# Nanobody variants against a DUF2513 protein

An aspartate stands out on a helix of the target, a DUF2513 domain-containing protein from Enterobacteriaceae. Its charged side chain offers hydrogen bonds next to a helical surface of leucines, lysines, a phenylalanine and a histidine.

Target sequence: MKIDYDYLKEVLSTFLTSDKPYITIRDLGFYEKNQEDLSKLIFHLTLLVDQGIIRDRELKYSSFEDITGIYFSGDGILHGGECDIVLTSEGHDFAMALSQNPILERIKKDFSEAPMAAAKQIATKLFAKILHDKLGLE

The binder is a nanobody of 118 residues, whose binding loops are CDR1, CDR2 and CDR3.

Starting sequence: EVQLVESGGGLVQAGGSLRLSCAASGFTLSYYPMGWYRQAPGKQRVVVASITSGRVPDYPDSVKGRFTISRDNAKNTVYLQMNSLKPEDTAVYYCAKVDSLDSDSFHWGQGTQVTVSS

Predicted starting complex, target first:
Amino acid sequence: MKIDYDYLKEVLSTFLTSDKPYITIRDLGFYEKNQEDLSKLIFHLTLLVDQGIIRDRELKYSSFEDITGIYFSGDGILHGGECDIVLTSEGHDFAMALSQNPILERIKKDFSEAPMAAAKQIATKLFAKILHDKLGLE
Amino acid sequence: EVQLVESGGGLVQAGGSLRLSCAASGFTLSYYPMGWYRQAPGKQRVVVASITSGRVPDYPDSVKGRFTISRDNAKNTVYLQMNSLKPEDTAVYYCAKVDSLDSDSFHWGQGTQVTVSS
């Protein structure tokens, strides 16, 4: 499955717009999704965990299952418990970067086949530049 | 209430170093971009360093390589390390919190004076 940066922007916007400092998989519609939509969600959440963009609220776990509450039972059945999921500070940078249309379009155009680590690094560097240039207009 | 209190300014010889501190209160530092500005007498206030929530800094060419911005989220404090100081660095230095880039909303500290003698 290929990385969908429009989808990542949408998932990350759920964190940015939340009234709480955390979300759960319910806020991402986990319990209402069909099998295809669940596979897409799990793929992208796996990338977010792997890249340190999301973590558990207490910052004490590193596994996908402990962070998200999503796991397969011994029967191979998919389950989801509601765990409190937060953006890390680095994750907040990436979420803010993808919320900038010029950055999102640059990533989709030039980095669509790159490893997500490279896309994350470029997106956050471009965001830091935009931040600095905007501060200079004061 | 958001408050930013700068400290660490003073008089220093050219070529010397200073470390400015910005103690933040009334908000959690880790989720907000921060910046350092300076204002020389009779001049406009200009940005000399910025840092993202994820600790990615940026600088204008005039201070790049000499100034380093950092954040210590455990102490709720932002720093500006200034090395190889020049007389043209003489200014009041301000810490700023970025509330929102879309609305140009910022909170400012009171400033700290830095004077570099030749």

Every structure and outcome here is computed, and none rests on measurement. Numbering runs sequentially along each chain, without an antibody scheme. Each candidate carries replacements in the binder and is compared with the baseline, the best design up to that point.

## Tyr31Ile/Asp104Ser

What is the net effect on binding when the starting design receives Tyr31Ile/Asp104Ser?

Prediction: A net gain.

In CDR1, Tyr31 hydrogen-bonds to the backbone of target Leu87 and rests against target His92, whereas isoleucine only grazes that histidine. In CDR3, serine removes a negative charge near target Glu138. Relief of this repulsion may outweigh the lost bond, but neither replacement is tested alone. Both enter the baseline.

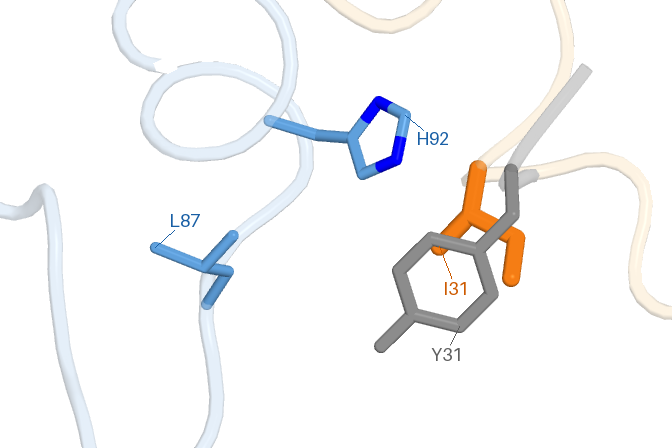
Tyr31Ile, with the old side chain gray, the new one orange, and target Leu87 and His92 blue. The close-ups each come from a single predicted structure, whose polar contacts are dashed; a bond that most other predictions lack is treated as absent in the text.

## Gly54Arg

Does Gly54Arg bring about stronger binding than that of the baseline?

Prediction: No, binding weakens sharply.

The backbone of Gly54, in CDR2, hydrogen-bonds to target Asp93. The candidate has no reliable modelled pose, so its contacts are unknown. Such a close backbone approach probably leaves no room for arginine. Glycine stays.

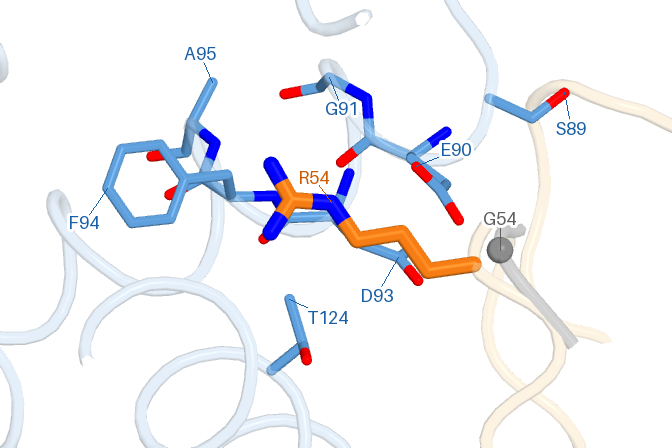
Gly54Arg laid onto the baseline pose, near target Ser89, Asp93 and Thr124.

## Asp58Met

Would the Asp58Met candidate bind less well than the baseline?

Prediction: No, it would bind better.

Asp58, in CDR2, lies against target His132 and makes a backbone hydrogen bond to it. Methionine loses the bond but keeps the packing and extends it to target Ala128 and Lys129. A flexible, nonpolar chain seems to suit this helical surface, and it is carried forward.

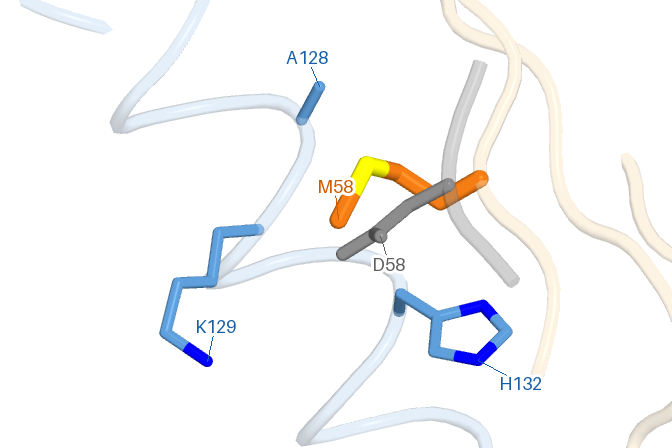
Asp58Met beside target Ala128, Lys129 and His132.

## Leu101Tyr/Phe106Leu

After Leu101Tyr/Phe106Leu, does the nanobody bind more or less avidly?

Prediction: More avidly, it seems.

Both positions lie in CDR3. Tyr101 retains leucine's contacts with target Phe127, Leu131 and Lys134, including the backbone bond to the lysine, and also reaches target Met96 and Gln100. Leu106 largely gives up phenylalanine's packing against target Leu135 and Glu138, while binder Ser50 loses its packing against target His132. Tyrosine's reach may explain the gain, though the effects are not separated. Both replacements are kept.

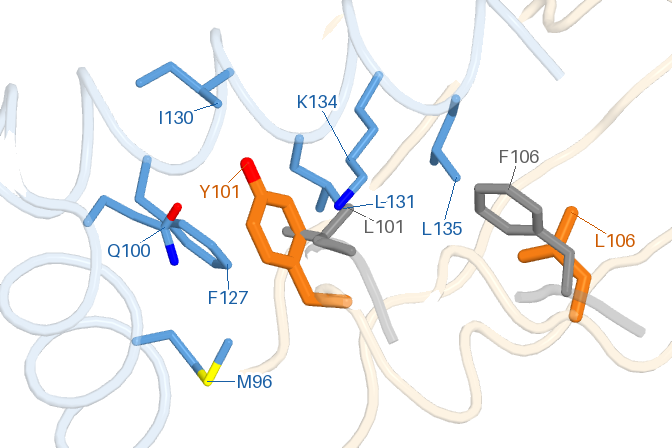
Leu101Tyr/Phe106Leu with target Met96, Gln100, Phe127, Leu131, Lys134 and Leu135.

## Arg55Gly

Is the Arg55Gly candidate worse at binding than the baseline?

Prediction: No, it is better.

Either residue at this CDR2 position only brushes target Asp93, so contacts do not explain the gain. Glycine might let the loop turn more easily. It joins the baseline.

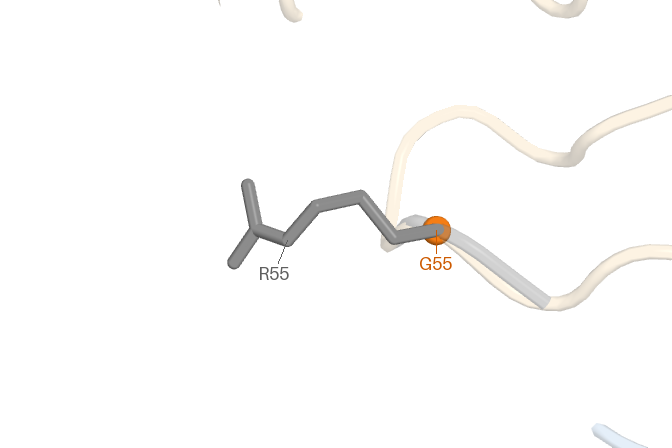
Arg55Gly, with no target residue near enough to draw.

## Tyr101Ser

What is the net effect on binding of Tyr101Ser?

Prediction: A net loss.

In the current baseline, Tyr101 covers target Met96, Gln100, Phe127, Ile130, Leu131 and Lys134. Serine holds no lasting contact, and the backbone bonds from binder positions 101 and 102 to target Lys134 disappear. Serine is probably too small to anchor the loop, and tyrosine stays.

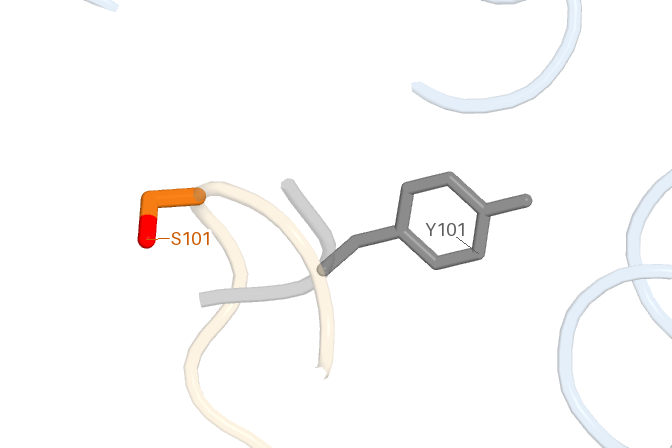
Tyr101Ser, with the old binder laid onto the new pose and no target residue near enough to draw.

## Ile51Met/Leu106Trp

Does Ile51Met/Leu106Trp strengthen binding relative to the baseline?

Prediction: No, binding weakens greatly.

Ile51 in CDR2 and Leu106 in CDR3 scarcely meet target Leu131 and Leu135, respectively. The candidate cannot be placed with confidence, and those marginal contacts do not explain the loss. Either replacement might disturb the nanobody's own packing. Neither is kept.

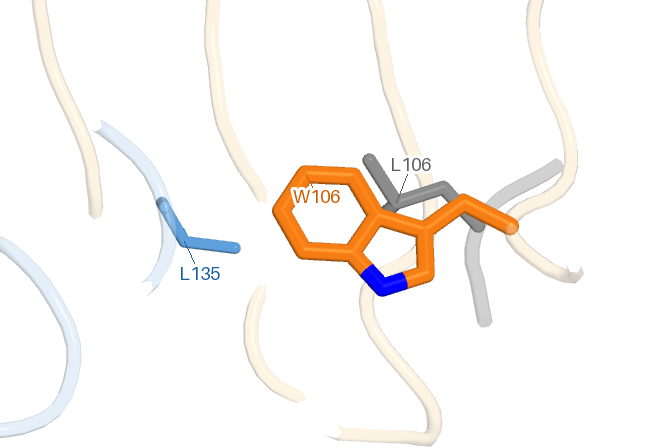
Leu106Trp laid onto the baseline pose, beside target Leu135.

## Ile51Leu/Tyr101Trp

Would the Ile51Leu/Tyr101Trp candidate bind less well than the baseline?

Prediction: Yes, less well.

Leu51, like isoleucine, only skims target Leu131. Tryptophan preserves most of tyrosine's contacts but misses target Met96. Binder Ser50 and Thr52 gain packing against target His132 and Leu131, respectively. The larger ring may fit less neatly, or Leu51 may be responsible. The baseline stands.

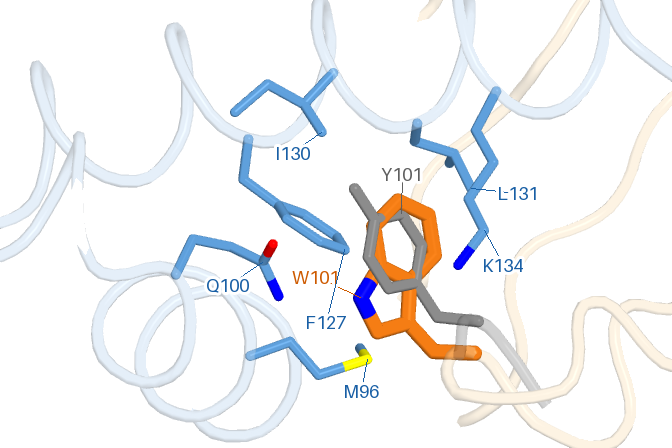
Tyr101Trp among target Met96, Gln100, Phe127, Ile130, Leu131 and Lys134.

## Tyr101His

After Tyr101His, does the nanobody bind more or less avidly?

Prediction: Less avidly, it seems.

Histidine makes no stable contact with the patch that tyrosine covers, and binder Asp102 loses its backbone bond to target Lys134. A ring alone appears insufficient, perhaps because this one is smaller and more polar. Tyrosine is retained.

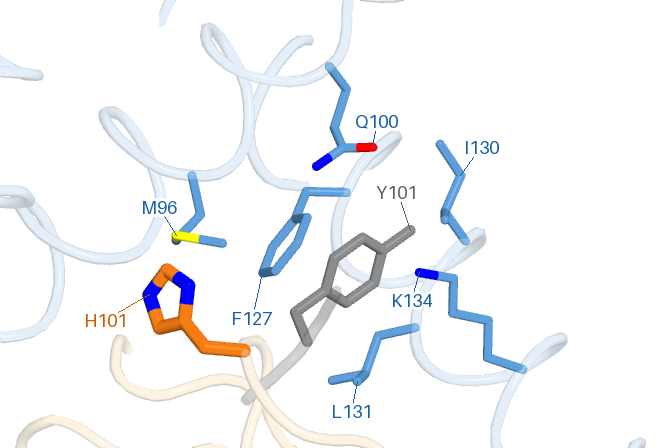
Tyr101His with target Met96, Phe127, Leu131 and Lys134.

## Thr52Val

Is the Thr52Val candidate worse at binding than the baseline?

Prediction: Yes, it is worse.

Thr52, in CDR2, hydrogen-bonds to target Asp93 and touches target Ala128. Valine has a similar shape, with a methyl in place of the hydroxyl. It sits against target Asp93, Phe127 and Ala128 but cannot make that bond, and binder Asp102 also loses its bond to target Lys134. Extra packing apparently cannot make up for depriving a carboxylate of its partner. Threonine stays.

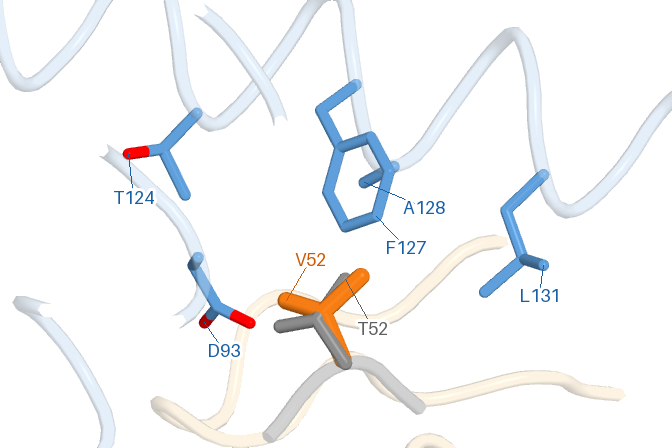
Thr52Val near target Asp93, Phe127 and Ala128.

## Ser50Gly/Gly54Asp

What is the net effect on binding when the baseline receives Ser50Gly/Gly54Asp?

Prediction: A large net loss.

In the baseline's CDR2, Ser50 hydrogen-bonds to target His132, while the Gly54 backbone bonds to target Asp93 and the backbone of target Ser89. The candidate yields no trustworthy pose. It lacks the serine hydroxyl and could crowd a negative charge against target Asp93, so either replacement may hurt. Both are dropped.

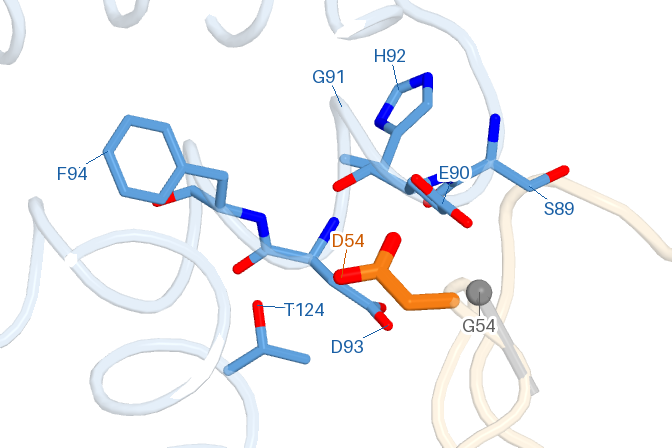
Gly54Asp laid onto the baseline pose, near target Ser89, Glu90 and Asp93.

## Ser104Gly

Does Ser104Gly bring about stronger binding?

Prediction: No; binding roughly matches the baseline.

Ser104 hardly reaches target Lys134, and glycine makes only glancing contact with target Lys134 and Glu138. The hydroxyl appears to matter little at this edge of the interface. The baseline keeps serine.

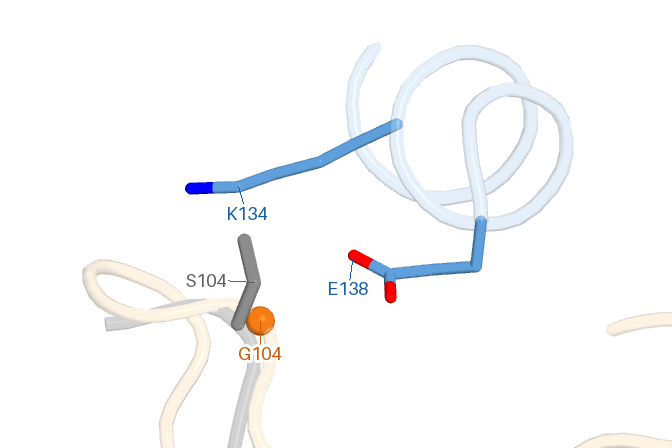
Ser104Gly near target Lys134 and Glu138.

## Ile31Ser/Tyr101Glu

Would the Ile31Ser/Tyr101Glu candidate bind less well than the baseline?

Prediction: Yes, less well.

Ile31 now rests against target His92, as does its serine replacement. Glu101 leaves tyrosine's patch and merely grazes target Leu16, suggesting a shifted pose. Binder Ser30 and Asp102 lose their backbone bonds to target Ser89 and Lys134, respectively. A carboxylate probably suits the largely nonpolar patch poorly, although Ser31 may contribute. Neither is adopted.

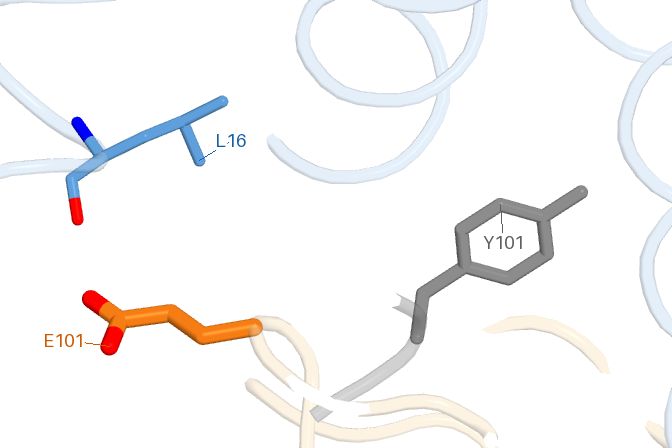
Tyr101Glu near target Leu16, with the old binder laid onto the new pose.

## Ser50Gly

After Ser50Gly alone, does the nanobody bind more or less avidly?

Prediction: Far less avidly, it seems.

Glycine loses the hydrogen bond to target His132 and only brushes target Leu135. Binder Val47, Met58 and Val98 lose contact with target His132, Lys129 and Leu135, respectively. New contacts, including a bond from binder Ser53 to target Asp93, do not compensate. The Ser50 hydroxyl may hold the interface in register, and it stays.

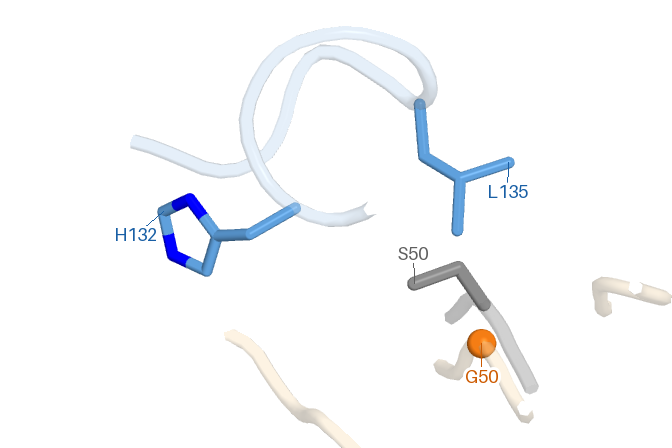
Ser50Gly with target His132 and Leu135.

## Gly54Arg/Met58Tyr

Is the Gly54Arg/Met58Tyr candidate worse at binding than the baseline?

Prediction: Yes, it is much worse.

No dependable pose shows what becomes of glycine's bonds to target Ser89 and Asp93, or of methionine's packing along target Ala128, Lys129 and His132. Gly54Arg alone gives a large predicted loss, so Tyr58 cannot be judged. The baseline is unchanged.

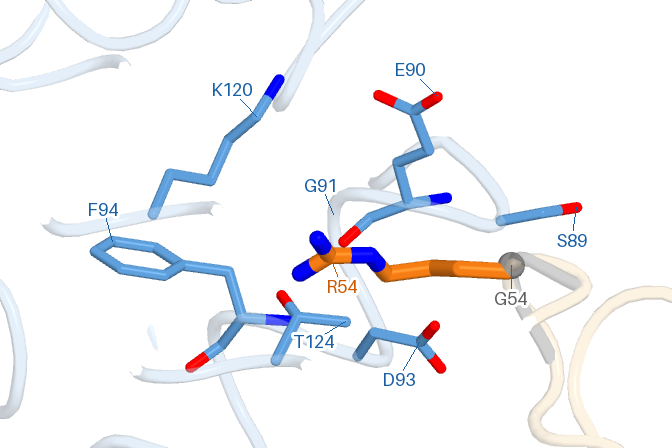
Gly54Arg laid onto the baseline pose, near target Ser89, Asp93, Lys120 and Thr124.

## What this target wants from a binder

The best design carries Tyr31Ile/Arg55Gly/Asp58Met/Leu101Tyr/Asp104Ser/Phe106Leu. It has a confidently modelled interface and is predicted to bind far better than the start.

Final sequence: EVQLVESGGGLVQAGGSLRLSCAASGFTLSIYPMGWYRQAPGKQRVVVASITSGGVPMYPDSVKGRFTISRDNAKNTVYLQMNSLKPEDTAVYYCAKVDSYDSSSLHWGQGTQVTVSS

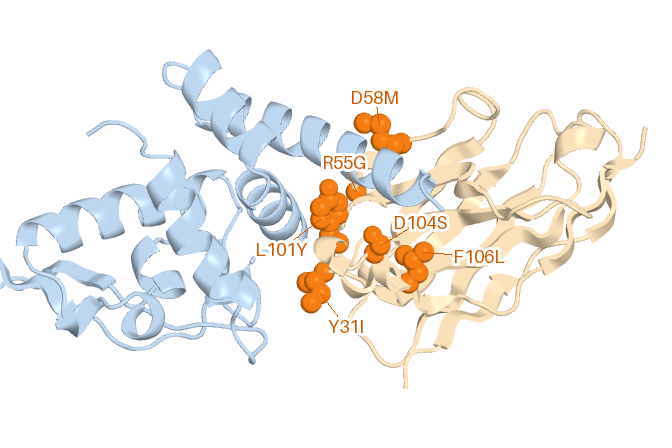
The final complex, with the target pale blue, the binder pale orange and side chains that differ from the start as orange spheres.

The predictions favor a compact, hydrogen-bonding CDR2. Hydroxyls at binder positions 50 and 52 serve target His132 and Asp93, respectively, while Gly54 brings its backbone up to target Ser89 and Asp93. Glycine is also preferred to arginine at binder position 55, for unclear reasons.

Around this polar center, they favor broad packing: Met58 along target Ala128, Lys129 and His132, and Tyr101 across the patch around target Met96, Phe127 and Leu131. Binder Tyr37, Val47 and Val98 cover target Leu135, although no candidate varies them. A small neutral residue appears sufficient at binder position 104.

The predictions argue against removing either hydroxyl, adding bulk or charge at binder position 54, or trading Tyr101 for a smaller polar or charged residue. More tentatively, they discourage a negative charge near target Glu138.